The site on the bacterial toxin CcdB posed a problem of mixed chemistry: a binder had to satisfy the exposed backbone of a loop while accommodating aliphatic, acidic and basic side chains lying close together. The binder here was a nanobody, and both chains are numbered sequentially, without an antibody scheme. Nothing was measured in the lab, and every structure and outcome came from computational prediction.

Target sequence: MARFDVYVNPGSHAATTPYLLDVQSDLLDVLDSCMVIPLRSLEHFPKVKLPGRLTPVVTIKGQDFLLETPKMGAIPRRLLTMPVLSLRDMQPEITSALDFLFHGY

Starting nanobody: QVQLVESGGGLVQAGGSLRLSCAASGSVENIYKMGWYRQAPGKQRELVAAILSSGKTDYADSVKGRFTISRDNAKNTVYLQMNSLKPGDTAVYYCNLIQRTISFVGRYWGQGTQVTVSS

Predicted structure:
Amino acid sequence: MARFDVYVNPGSHAATTPYLLDVQSDLLDVLDSCMVIPLRSLEHFPKVKLPGRLTPVVTIKGQDFLLETPKMGAIPRRLLTMPVLSLRDMQPEITSALDFLFHGY
Amino acid sequence: QVQLVESGGGLVQAGGSLRLSCAASGSVENIYKMGWYRQAPGKQRELVAAILSSGKTDYADSVKGRFTISRDNAKNTVYLQMNSLKPGDTAVYYCNLIQRTISFVGRYWGQGTQVTVSS
Repeated sequence: MARFDVYVNPGSHAATTPYLLDVQSDLLDVLDSCMVIPLRSLEHFPKVKLPGRLTPVVTIKGQDFLLETPKMGAIPRRLLTMPVLSLRDMQPEITSALDFLFHGY
Repeated sequence: QVQLVESGGGLVQAGGSLRLSCAASGSVENIYKMGWYRQAPGKQRELVAAILSSGKTDYADSVKGRFTISRDNAKNTVYLQMNSLKPGDTAVYYCNLIQRTISFVGRYWGQGTQVTVSS
């Protein structure tokens, strides 16, 4: 389990938001909670009125998703049980979205 | 608004080649990704190939080495060169475009073009 790992969303909105991205530092994996960003399906929502820099596009298993950075939240770590893939190779774009959210630059 | 016009589909014998084209028109600024998906009867639509604005490409494993995606930025047109075609490549091929602007992220689909590969 590592930062930028993607998990199946265990919550009730999984049909439209099937995945969660772990954005918490690996140095904090002792915490009971994990900070995650939802991945919203672009298959069901072809246009989303959020700034593009804030919302990177992610492809998982041939489908496109929007990383909804402003909807970041905490989930109990024990609920993150179904890993899918890692987005570590997208770290620059994800980090840019986080910087934009928190710093505006 | 973005419109996508596909061309180049048809009937071809196994081992043959086809070249698909997709031209984007309308409000075409800030194109993030263009690509091709396909859907065979009774199957889910799947990615075939995509090209990012950076030039980075992505291919389904089933088409690697046989298909090549390319883009003409001046014409906002993406091409799919399909070589060594197999009956399993038979599907409707759809052009897809993702636009990422300061105000929104939008996704657009073409009408689809039929590719039929006979044995």

In the starting model, CDR3 followed the target loop, with backbone hydrogen bonds from binder T101, V105 and R107 to target G52, V48 and P46, respectively. Binder Y32, I98 and R100 gathered around V57 on a target strand, and binder K33, Y37 and R107 made polar contacts with target D64. Each variant was built on the best design so far, called the parent, and compared with it.

The first variant changed F to W at position 104 and R to Y at position 107, both in CDR3, and was predicted to come out behind the parent if tested. Binder F104 had rested on target K47, while R107 had formed salt bridges with target E43 and D64. The variant could not be placed reliably on the target, so neither new aromatic ring could be singled out as the cause.

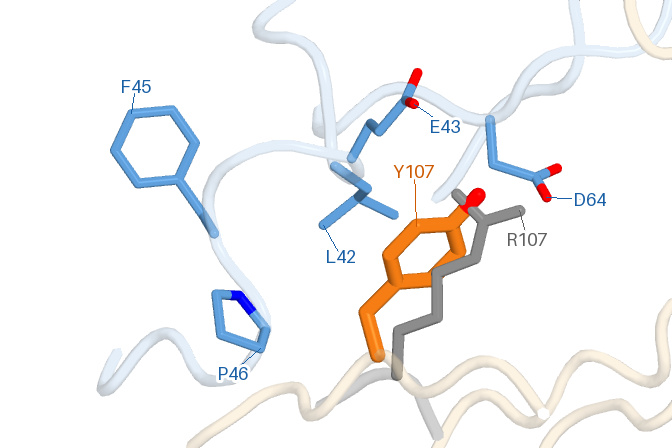
R to Y at position 107, with the old side chain in gray, the new one in orange, and target L42, E43, F45, P46 and D64 in blue. In every panel, a dashed line is a polar contact in that particular model; the text follows the consensus of the predictions, so the two can differ.

The binder with R to M at position 100, in CDR3, was expected to bind less avidly than the parent. The arginine had lain against target G52 and V57, hydrogen-bonded to the G52 backbone and paired with E93 on a target helix. No dependable complex emerged. Methionine offered length without the charged, hydrogen-donating tip, which suggested that the tip mattered.

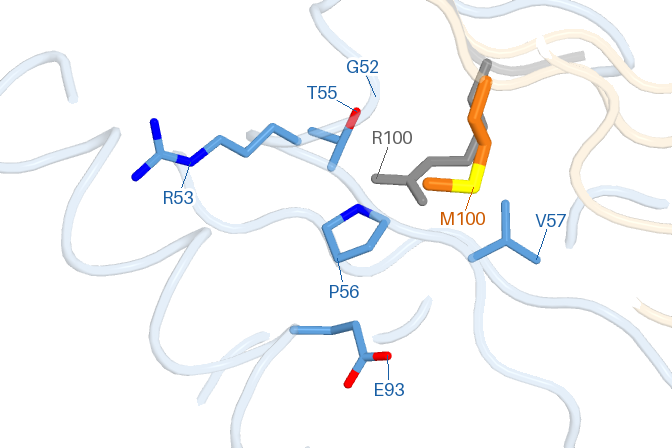
R to M at position 100, with target G52, R53, V57 and E93.

The predicted effect of G to N at position 106 was reduced target engagement. This CDR3 glycine had only grazed target P46 and K47, and the asparagine variant had no well-defined binding mode. The contacts did not explain the loss.

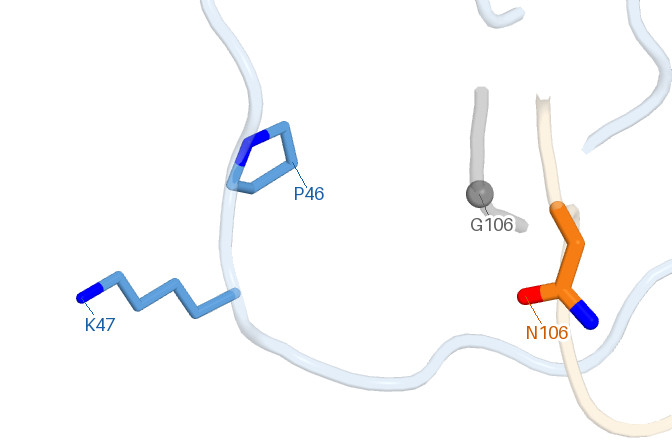
G to N at position 106, beside target P46 and K47.

After substitution of R to Y at position 100, the binder was predicted to bind more loosely, and its placement was uncertain. Tyrosine could in principle pack and donate a hydrogen bond, but it could not replace the salt bridge to target E93. As with methionine, the missing charge was a plausible cause.

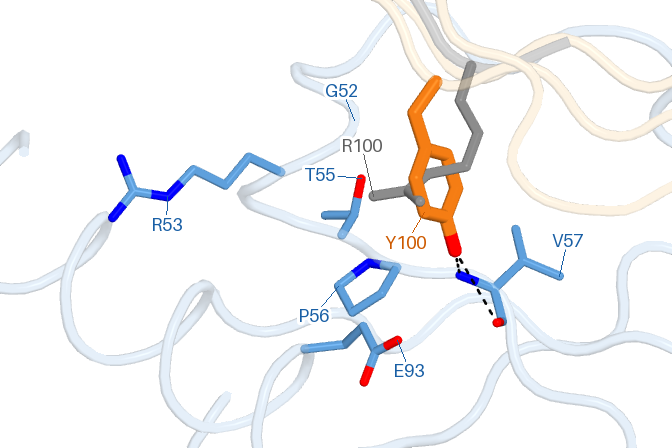
R to Y at position 100, near target G52, P56, V57 and E93.

A variant combining R to N at position 100 with T to Y at position 101 was expected to trail the parent in a test. Both CDR3 residues had hydrogen-bonded to target G52, and no trustworthy arrangement replaced theirs. The short, neutral asparagine probably forfeited the pairing with target E93, although the bulky tyrosine may also have contributed.

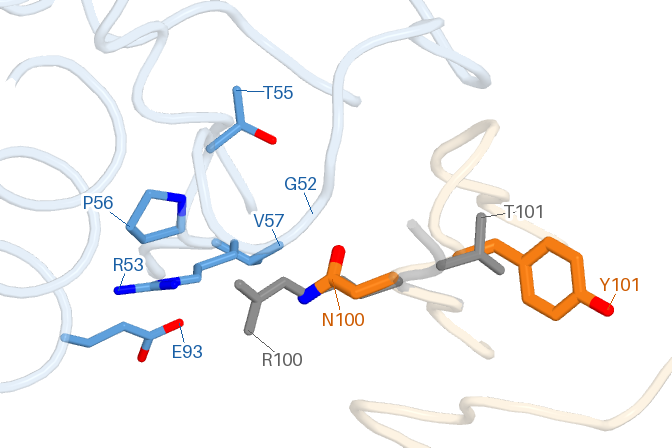
R to N at position 100 and T to Y at position 101, laid onto the parent's pose, with target G52, R53, V57 and E93.

With K to L at position 33 and R to N at position 107, the binder was predicted to hold the target less avidly. K33, in CDR1, had hydrogen-bonded to target T59 and, like binder R107, formed a salt bridge with target D64. Stripping positive charge from around that aspartate may have been costly, but the complex was too uncertain to interpret and the substitutions were not separated.

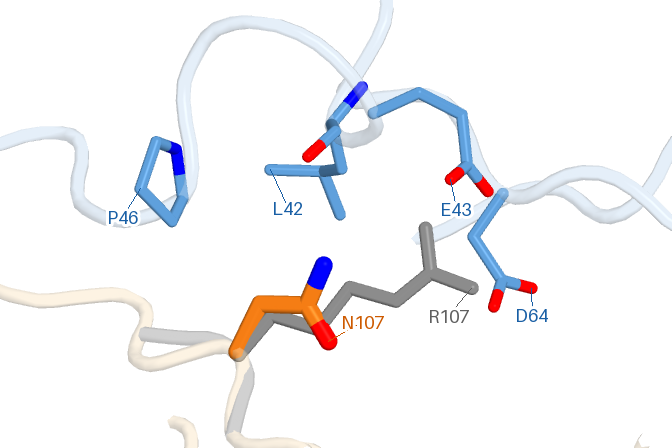
R to N at position 107, laid onto the parent's pose, with target L42, E43, P46 and D64.

For I to L at position 98 with F to Y at position 104, both in CDR3, computed engagement was comparable to the parent's. Binder L98 kept the contact with target V57 but not D64, and Y104 lacked the phenylalanine's steady contact with target K47. The nanobody shifted: its Y37 exchanged target D64 for E43, and its K33 gained a hydrogen bond to the target G62 backbone. Binder Y32 left target V57, and binder R100 lost its hydrogen bond to target G52. Gains and losses apparently balanced, and the parent was retained.

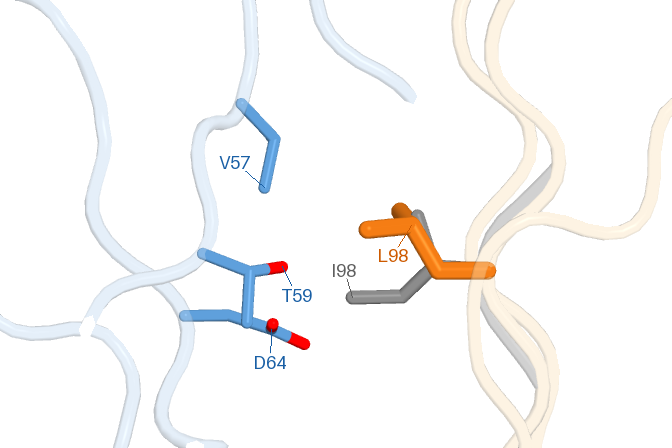
I to L at position 98, with the parent laid onto the new pose, near target V57, T59 and D64.

After the substitutions N to K at position 96 and R to K at position 107, looser binding was predicted. N96, in CDR3, had made only marginal contact with target D64, whereas R107 had paired with target E43 and D64. The lysines yielded no credible complex, suggesting that extra positive charge near these acids was not enough to improve the fit.

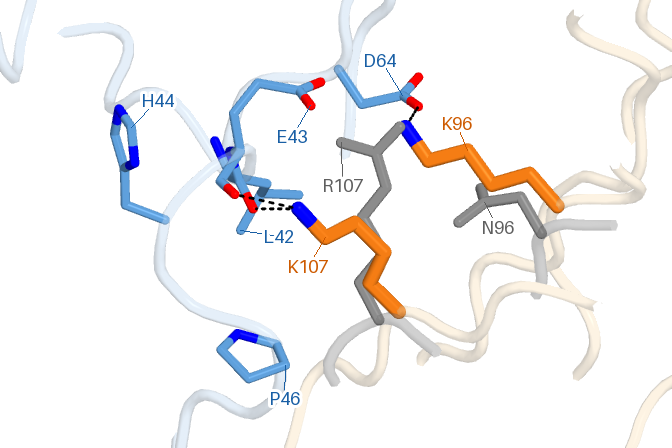
N to K at position 96 and R to K at position 107, with target L42, E43, P46 and D64.

Changing D to Q at position 58 and I to D at position 102 was predicted to put the variant ahead of the parent. In CDR2, Q58 hydrogen-bonded to target T59, where the aspartate had made no lasting contact. In CDR3, D102 skirted target P51 and G52 much as the isoleucine had, but neighbouring binder S103 gained a backbone hydrogen bond with target L50. Either glutamine's longer reach or a better-seated CDR3 could have accounted for the gain. Both substitutions were carried forward in the new parent.

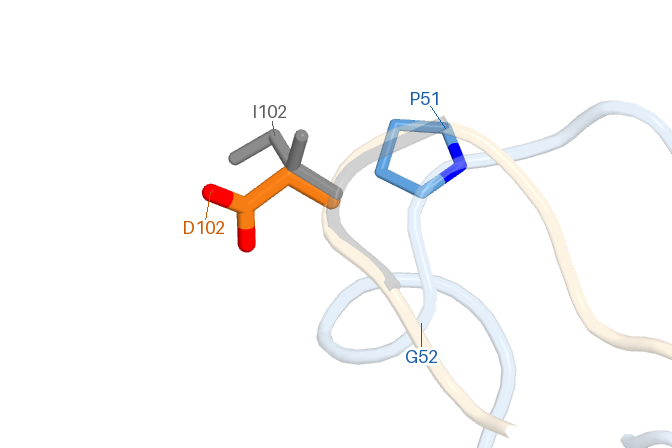
I to D at position 102, beside target P51 and G52.

The binder with T to L at position 101 and R to W at position 107 was expected to bind far less avidly than this parent. The old residues had made backbone hydrogen bonds to target G52 and P46, respectively. Bulky hydrophobic replacements may have disturbed that alignment, though there was no reliable structure to confirm it.

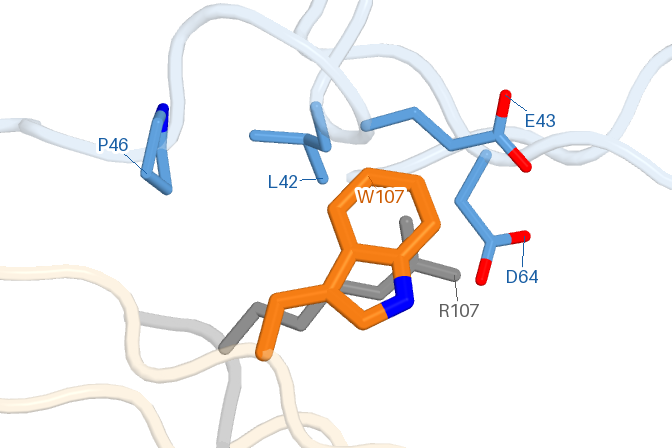
R to W at position 107, with target L42, E43, P46 and D64.

The modelled effect of Y to R at position 32, in CDR1, was a large drop in engagement. The tyrosine had leaned on target V57, and with arginine the nanobody found no convincing position. A flexible, charged side chain was probably a poor substitute for a ring against this nonpolar residue.

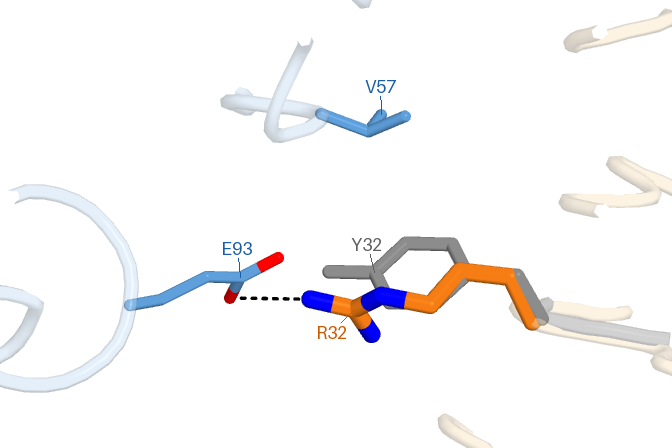
Y to R at position 32, with target V57 and E93.

After N to K at position 96 and V to Y at position 105, the binder was predicted to bind much more loosely, with no clear docking geometry. Binder V105 had fitted against target L66 while its backbone bonded to target V48, and tyrosine may have been too large there. However, K96 had also appeared in an earlier unfavorable variant and could have shared the blame.

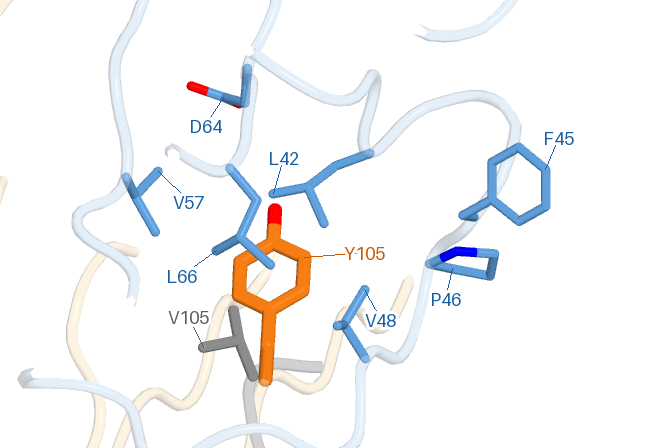
V to Y at position 105, laid onto the parent's pose, with target F45, V48, V57 and L66.

A variant with Y to W at position 32 and G to K at position 106 was expected to test about level with the parent. Binder W32 preserved the contact with target V57, consistent with a preference for a ring there. Binder K106 packed against target K47, which glycine had hardly reached, but binder I98 lost contact with target V57. Neither substitution was kept.

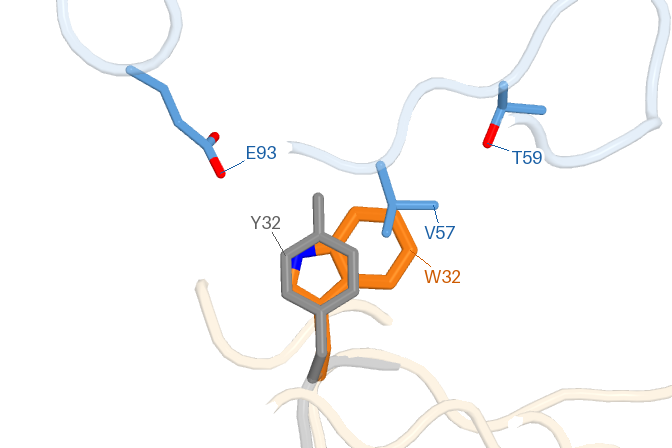
Y to W at position 32, with target V57, T59 and E93.

With G to S at position 106 and R to H at position 107, the binder was predicted to bind about as avidly as the parent. Serine settled against target K47. Histidine gave up the salt bridges to target E43 and D64 and the backbone bond to P46, instead packing against target L42 and E43 and hydrogen-bonding to the L42 backbone. The arginine's charge therefore seemed replaceable, at least alongside serine. The parent stayed unchanged.

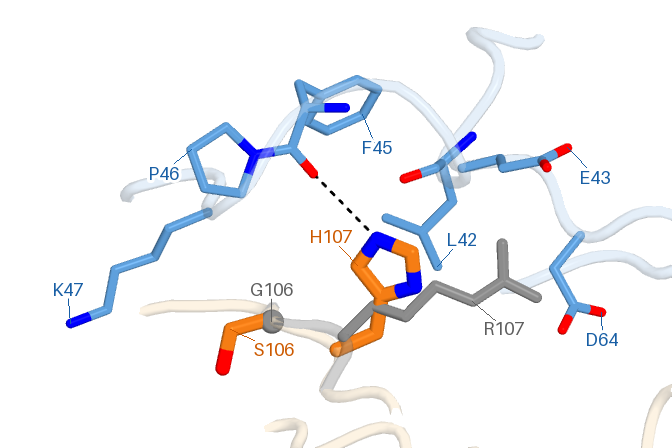
G to S at position 106 and R to H at position 107, with target L42, E43, P46, K47 and D64.

Computed engagement fell sharply with I to H at position 98 and S to I at position 103. Binder I98 had packed against target V57 and D64, and binder S103 had bonded through its backbone to target L50. A polar ring may have spoiled the packing, or a branched side chain may have strained the loop, but the modelled complex was too doubtful to tell.

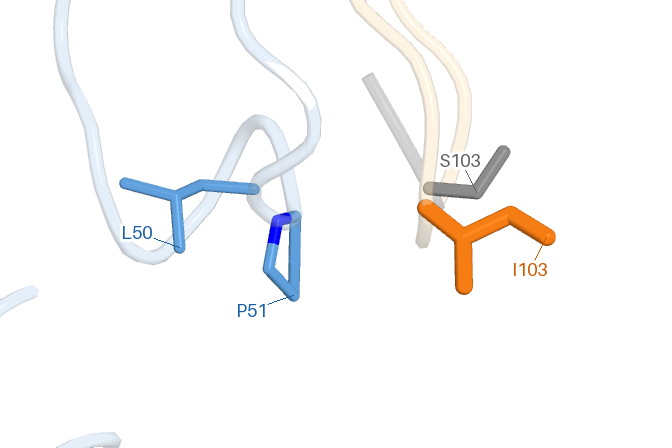
S to I at position 103, laid onto the parent's pose, beside target L50 and P51.

After R to L at position 107, the binder was predicted to bind much more tightly. Leucine lost the salt bridges to target E43 and D64 but kept the backbone hydrogen bond to P46 and packed against target L42, E43 and P46. Binder Y108 also gained contact with target K47. A compact aliphatic group apparently suited the nonpolar parts of this patch better than arginine, whose salt bridges may not have repaid the cost of shedding water. The substitution was kept.

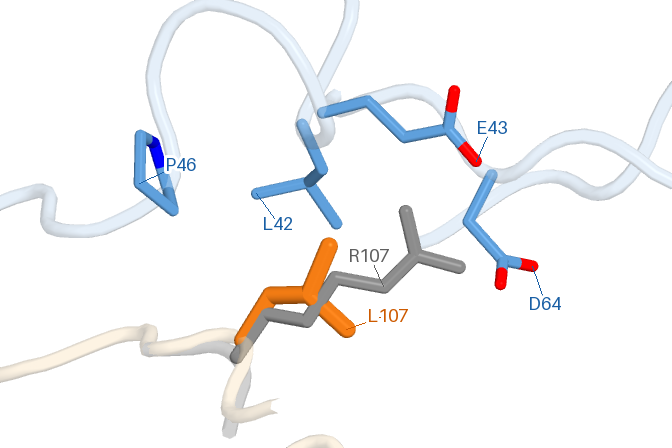
R to L at position 107, with target L42, E43, P46 and D64.

The best design overall carried D to Q at position 58, I to D at position 102 and R to L at position 107. It was predicted to be far better than the starting nanobody, although confidence in its modelled interface was only moderate.

Final nanobody: QVQLVESGGGLVQAGGSLRLSCAASGSVENIYKMGWYRQAPGKQRELVAAILSSGKTQYADSVKGRFTISRDNAKNTVYLQMNSLKPGDTAVYYCNLIQRTDSFVGLYWGQGTQVTVSS

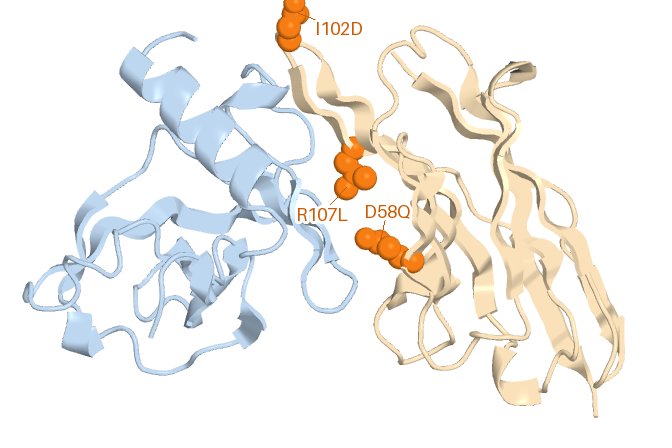
The whole final complex, with the target in pale blue, the binder in pale orange and the side chains that differ from the start as orange spheres.

Taken together, the predictions favored a CDR3 running along the target loop, with backbone hydrogen bonds from binder positions 101, 103 to 105 and 107 to target G52, L50, V48 and P46. The clearest side-chain preferences on the binder were leucine at 107, arginine at 100 to reach target E93, and an aromatic ring at 32 against target V57. Binder Q58 and D102 were favored as a pair. The best model also retained aliphatic I98 and V105 against target V57 and L66, and K33 and Y37 as polar partners for target D64, though none of these binder residues was varied alone.

The predictions argued against a neutral replacement for binder R100, arginine at 32 and asparagine at 106. Less directly, because they appeared only in paired substitutions, the choices to avoid also included lysine at 96, histidine at 98 and large aromatic side chains at 105 or 107.